# A nanobody at the surface of a TTF-type domain

The surface this nanobody covers is a hydrophobic patch with a charged rim, built largely from the target's N-terminal helix and the middle of its chain. The target is a TTF-type domain-containing protein from flowering plants (Mesangiospermae). All structures and binding outcomes here are computed; none is measured.

Target: MVDILLQKGPKRDKSIRHGPRDKISRRFSATAYSRVLPNGETCDREWLVYSKDLDKIFCFCCKLLRKGLVRGSLANEGFSDWIHLSGRLQQHETSREHVTNMSTWYDLRTRLKNNQTIDKVAQ

Starting nanobody: QVQLVESGGGLVQAGGSLRLSCAASGRTSSVNLIGWFRQAPGKEREIVGAILNELENTYYADSVRGRVTISRDYAQNTVYLQMNSLKPEDTAVYYCAAEALRLSDSIVLLTTFDYWGQGTQVTVSS

Folding the sequences together gives this model.
Amino acid sequence: MVDILLQKGPKRDKSIRHGPRDKISRRFSATAYSRVLPNGETCDREWLVYSKDLDKIFCFCCKLLRKGLVRGSLANEGFSDWIHLSGRLQQHETSREHVTNMSTWYDLRTRLKNNQTIDKVAQ
Amino acid sequence: QVQLVESGGGLVQAGGSLRLSCAASGRTSSVNLIGWFRQAPGKEREIVGAILNELENTYYADSVRGRVTISRDYAQNTVYLQMNSLKPEDTAVYYCAAEALRLSDSIVLLTTFDYWGQGTQVTVSS
């Protein structure tokens, strides 16, 4: 079950370009999905997802793969401090937990694509 | 601690529809996955589907895919299982369950559901 959720990836509503403005006129923007590389090219932040209902962003892999108590709003209640968004994304992307979870997620997707999955659901 | 209460079960004719509810209370902010399970008489409990909390990614078992939808109401802390085109083989006790702890590795994923409701009976007549 969890392997199928990981293979499908985050559920994004691509029609949402912006969230509502906060009291200092900042908001979520869909440009947050793109990371600019040093060579000027962009890549997608595949882990990032915006919830319209909550007006918050989350890390998909850290939410799904977390083990026990994990610090950081992106893995828990969500993040909406838009003025500090760029710094928070950089901090999160370099964290040990996120790097490990991204590695696990990529390995799983590679294994599933190559039909190397062992499907189990514990009850 | 999380408490789960199912409701909405009953008797329905084949081809009909039914919506089950799972009301969650307690420390629901720590819940990551909410799943629906069912157990028919004489059979092992099986997963029907699940939803990733806040993000709303969903999983459906092959036996029900295309006939069920999981959704939620954040204000009411409630998760729904909408079942359509019901068949007699869907007759079972339906359980809501929540994940409190997860174990995972790169080869085998184990999902542990620690909180369970008492279940609600669904009976589909021919």

Numbering runs sequentially along each chain, without an antibody scheme. Each mutant is built on the best design so far and compared with it, and only an improvement is carried forward.

## CDR2 and the hydrophobic patch

With L55Y and T58S, the modelled interface deteriorates sharply. Binder Leu55 lies against target Val49, Phe58, Phe60 and Lys63, while binder Thr58 only grazes the surface. Tyrosine may be too bulky or polar for this site, but the mutant has no reliable pose to inspect.

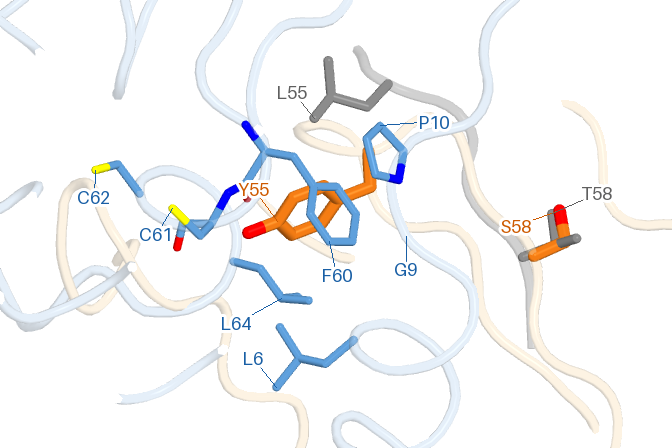
L55Y and T58S are overlaid on the earlier pose near target Pro10, Phe60 and Leu64, with old side chains gray, new ones orange and target residues blue. Each close-up shows one of several predicted models, with close polar atoms joined by dashes; the text counts only contacts that most of the models share.

L52Y, Y59W and R102N also make the modelled interface much worse. Beforehand, binder Leu52 rests on target Phe60 and Leu64, binder Tyr59 covers the N-terminal helix, and binder Arg102 hydrogen-bonds to the backbone of target Leu64. The mutant cannot be placed with confidence, and any of the mutations could be responsible.

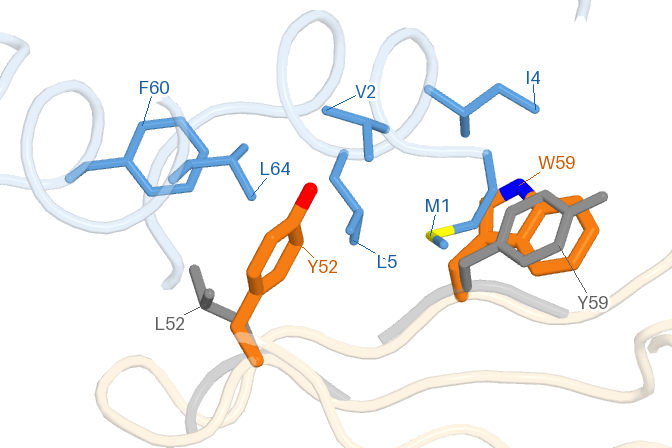
Y59W and L52Y are overlaid on the earlier pose beside target Met1, Ile4, Leu5, Phe60 and Leu64.

## Around the target's N-terminal helix

Combining L33Y, Y59F and S104M brings a large deterioration. Binder Leu33 normally brushes target Met1, Val2 and Leu5, and the backbone of binder Ser104 hydrogen-bonds to target Lys67. Both positions grow while Tyr59 loses its hydroxyl, and no convincing pose remains.

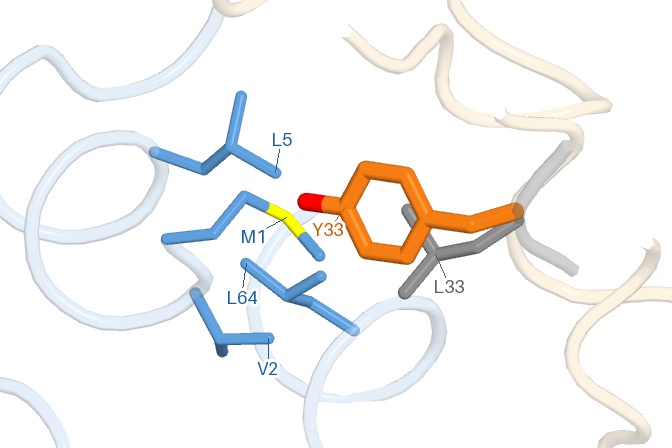
L33Y is overlaid on the earlier pose near target Met1, Val2, Leu5 and Leu64.

Under L33Y and T111L, the modelled interface deteriorates severely. Binder Thr111 starts against target Met1 and Val2, so both mutations add bulk near the helix tip. Crowding could explain the uncertain pose, although L33Y is never tested alone.

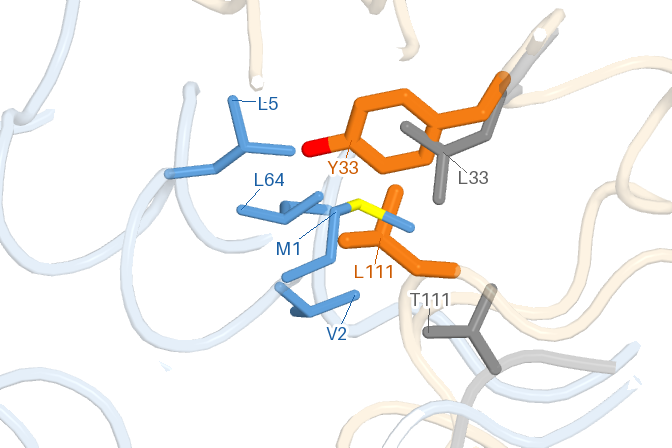
T111L and L33Y are overlaid on the earlier pose by target Met1, Val2 and Leu5.

## The charged rim and its neighbours

N32D, T58I and S106E worsen the modelled interface. Binder Asn32 originally hydrogen-bonds to target Lys63, and the backbone of binder Ser106 to target Arg111. Acids might seem suited to such neighbours, but without a dependable pose the result stays unexplained.

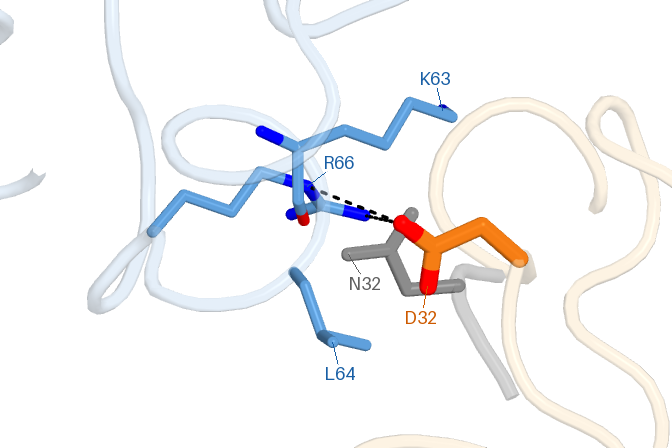
N32D is shown with target Lys63, Leu64 and Arg66.

With N32D, E56D and Y59W, the modelled interface improves, and all three are kept. Binder Asp32 trades hydrogen bonding to target Lys63 for a salt bridge with target Arg66. Binder Trp59 covers target Met1, Ile4 and Leu5 as tyrosine does, but with a broader ring. Binder Asp56 remains near the like-charged target Asp53, and binder Phe113 leaves target Met1. Charge pairing and fuller hydrophobic cover plausibly help, though their shares cannot be separated.

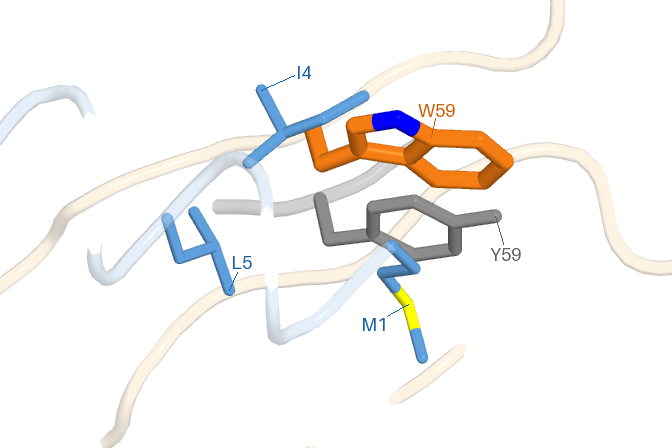
Y59W is shown against target Met1, Ile4 and Leu5.

N57D and S106Y cause a steep deterioration, leaving no trustworthy pose. Binder Asn57 hydrogen-bonds to the backbone of target Gly9, whereas binder Ser106 now scarcely reaches target Arg111. Aspartate lacks asparagine's amide donor, which may matter, as may the bulk of the tyrosine.

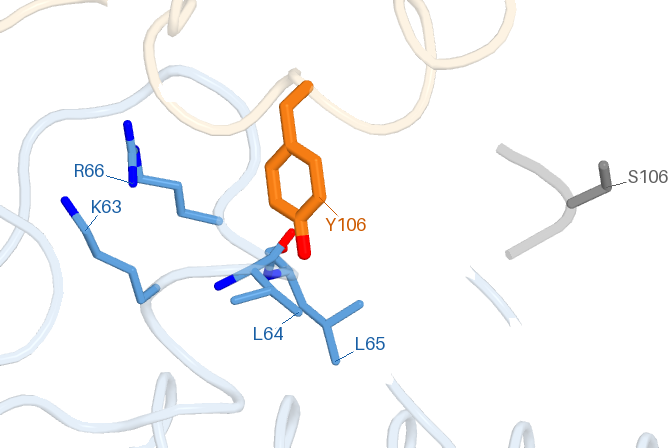
S106Y is overlaid on the earlier pose near target Lys63, Leu64, Leu65 and Arg66.

E54L and I107G improve the modelled interface and join the best design so far. Binder residue 54 gives up its salt bridge to target Lys63 and, as leucine, nestles against that lysine and target Leu54 and Phe58. Binder Asp32 now pairs with Lys63 as well as Arg66. Binder Gly107 replaces a glancing contact with a backbone hydrogen bond to target Arg111. Leucine probably suits its largely nonpolar surroundings, and glycine may let the loop approach more closely.

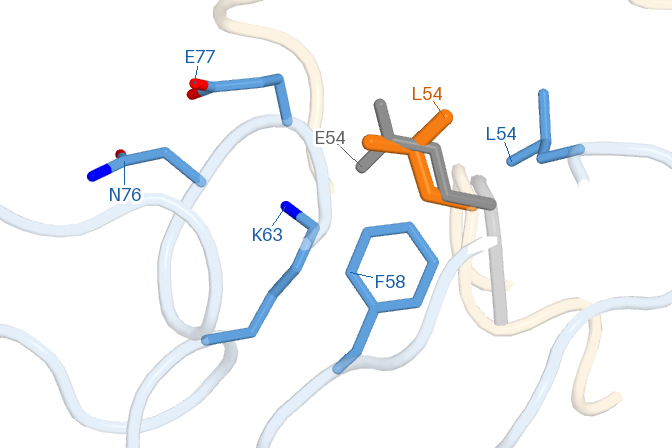
E54L is shown among target Leu54, Phe58, Lys63, Asn76 and Glu77.

## CDR3 and the flanking loops

After A100V, S104T and T112N, the modelled interface is essentially unchanged, and the mutations are dropped. None of these binder positions has a steady partner beforehand, and Thr104 merely skims target Lys67.

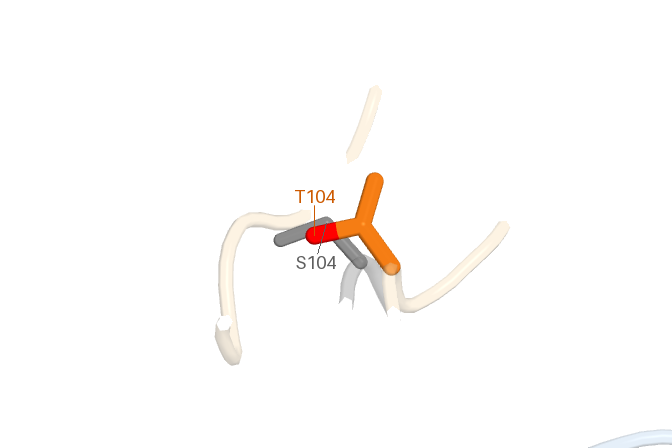
S104T is shown with no target residue near enough to draw.

D32F, N57I and L109V make the modelled interface deteriorate greatly. They remove the charge that pairs with target Lys63 and Arg66, remove the amide beside target Gly9, and shorten a leucine resting on target Val2, Leu6 and Leu65. Each loss could contribute to the lack of a settled pose.

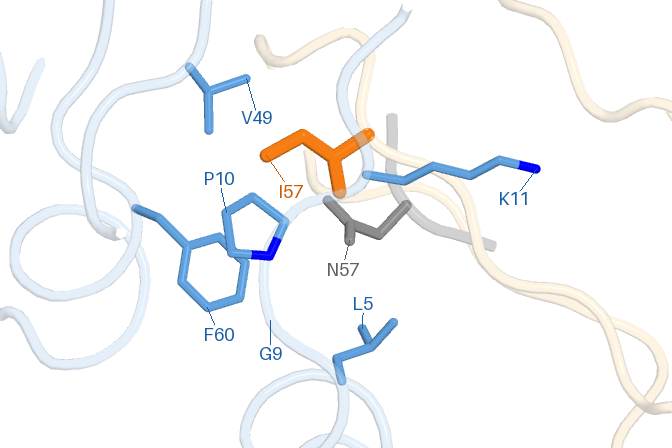
N57I is shown near target Gly9, Pro10, Lys11 and Phe60.

V108L with T112N leaves the modelled interface about level, so neither is kept. Binder Leu108 gains contact with target Val2, Leu6 and Leu65, but binder Leu109 loses Val2 and Leu6. One leucine seems simply to displace the other.

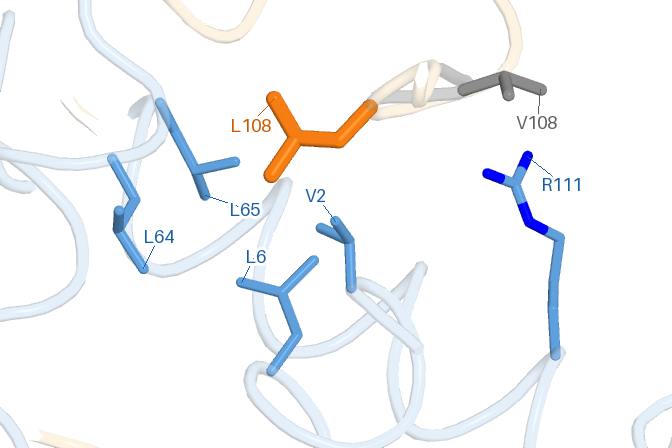
V108L is shown beside target Val2, Leu6 and Leu65.

With E99S, S104T and V108L, the modelled interface improves, giving a new best design so far. This time binder Leu108 lies along target Ile118, Asp119 and Lys120, and binder Leu109 pairs backbone to backbone with Ile118. Engaging this C-terminal segment apparently outweighs the loss of the salt bridge from binder Asp32 to target Lys63. Binder Ser99 and Thr104 have no steady target contact, so any contribution is presumably indirect, perhaps through loop shape.

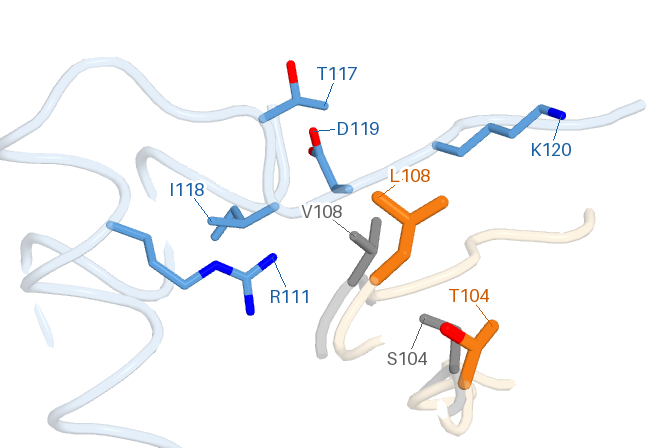
V108L and S104T are shown with target Arg111, Ile118, Asp119 and Lys120.

## The target's C-terminal strand and the central patch

L54I, T112N and F113P bring a marked deterioration. Binder Ile54 keeps leucine's partners, and Asn112 forfeits only a light touch. Pro113, however, loses phenylalanine's packing on target Val121 and its backbone hydrogen bond with target Ala122. Proline has no backbone NH and pairs poorly in strands, making it a likely culprit, though binder Asp32 also loses target Arg66.

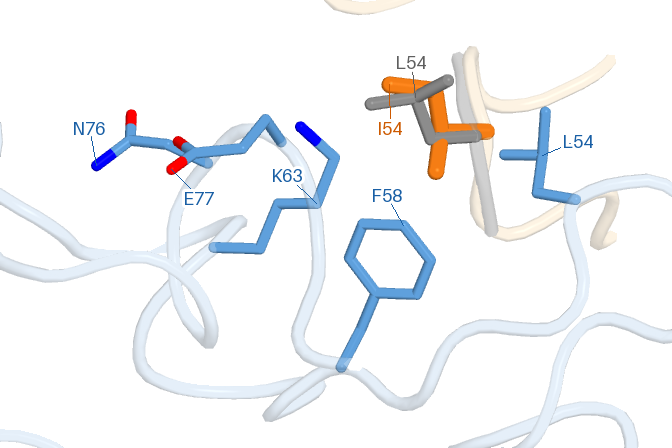
L54I is shown among target Leu54, Phe58 and Lys63.

Given L33R, L101M and L109I, the modelled interface deteriorates heavily, and the pose becomes uncertain. Binder Leu33 and Leu101 lightly touch hydrophobic target residues, while binder Leu109 both fills a nonpolar site and pairs with the backbone of target Ile118 and Lys120. A charge at 33 or altered branching at 109 could be disruptive.

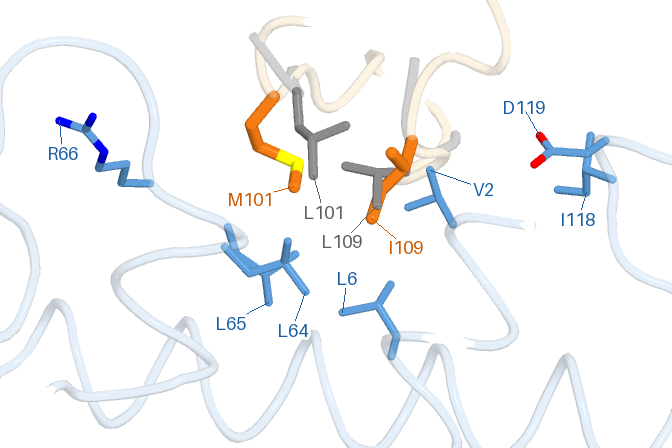
L109I and L101M are shown near target Val2, Leu6, Leu64, Leu65 and Ile118.

L52T, L55F and D105G leave the modelled interface far worse. Binder Thr52 keeps target Leu5 but loses Leu64, and binder Gly105 cannot maintain aspartate's salt bridge to target Lys67. Binder Phe55 adds packing on target Val49 and a backbone hydrogen bond with target Lys11, yet these gains apparently fail to compensate.

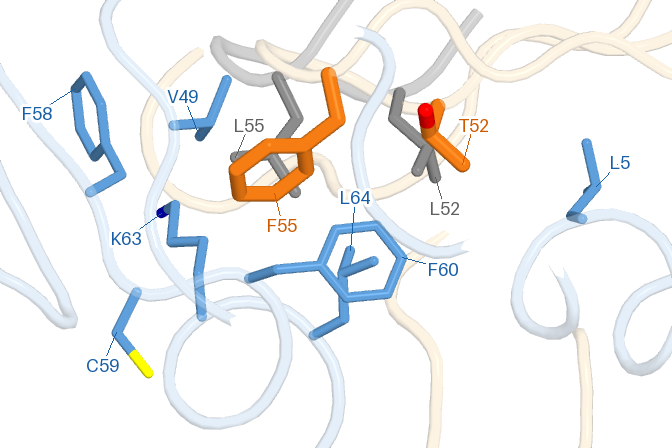
L55F and L52T are shown against target Leu5, Val49, Phe58, Phe60 and Leu64.

Pairing L52T with L109K produces a large deterioration and no credible pose. Threonine shortens the binder's reach toward target Leu64, and lysine brings charge to the site lined by target Val2, Leu6 and Leu65. Both probably undermine hydrophobic packing.

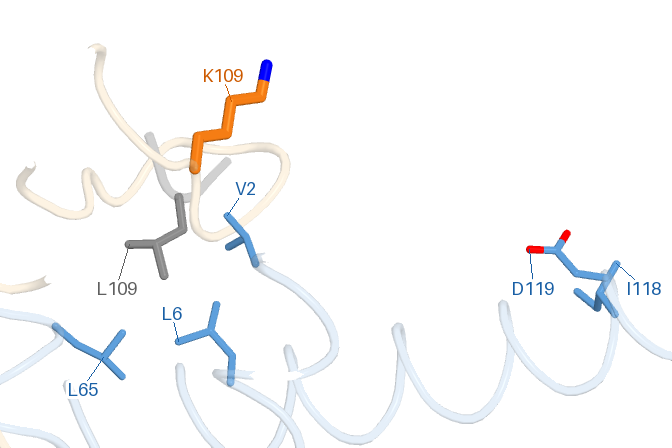
L109K is shown near target Val2, Leu6, Leu65 and Ile118.

With L101I, L108Y and L109Y, the modelled interface deteriorates. Binder Ile101 stays peripheral, and binder Tyr108 exchanges target Asp119 for Thr117. Binder Tyr109 retains its backbone pairing and hydrophobic partners, swapping target Asp119 for target Leu108. The rings may fit less snugly, but such similar contacts do not clearly explain the decline.

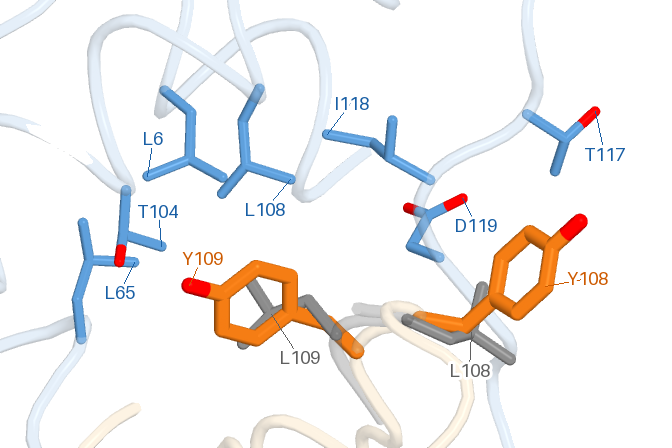
L109Y and L108Y are shown with target Leu6, Leu65, Leu108, Thr117 and Ile118.

## The whole interface

The best design overall carries N32D, E54L, E56D, Y59W, E99S, S104T, I107G and V108L. Its modelled interface is confidently placed and far better than the starting one.

Final nanobody: QVQLVESGGGLVQAGGSLRLSCAASGRTSSVDLIGWFRQAPGKEREIVGAILNLLDNTWYADSVRGRVTISRDYAQNTVYLQMNSLKPEDTAVYYCAASALRLTDSGLLLTTFDYWGQGTQVTVSS

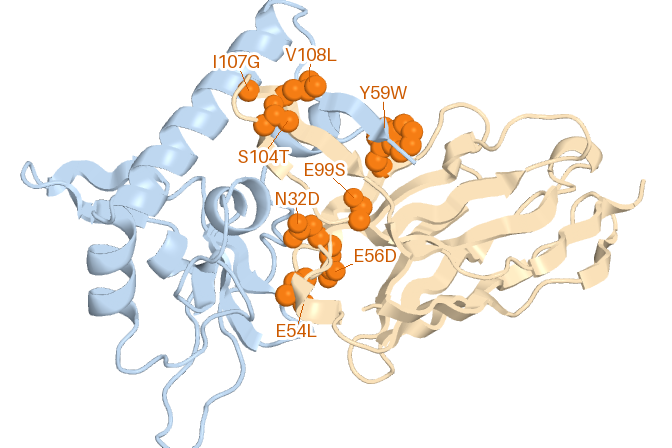
The final complex has the target in pale blue and the binder in pale orange, with side chains that differ from the start as orange spheres.

On the central patch, the predictions favor leucines at binder positions 52, 54 and 55, with Trp59 over the target's N-terminal helix. At the rim, they favor binder Asp32 and Asp105 facing target Arg66 and Lys67, binder Asn57 beside the backbone of target Gly9, and binder Gly107 near target Arg111.

In CDR3, they favor binder Leu108 along the target's C-terminal segment and binder Leu109 against target Val2, Leu6 and Leu65. The backbones of binder Leu109, Thr111 and Phe113 pair with that segment like a neighbouring strand.

The warnings are tentative, because every mutant combines mutations. The predictions disfavor designs with bulky residues at binder position 33, rings at 55, replacements for Leu52, Asn57 or Leu109, or proline where CDR3 pairs with the target's backbone.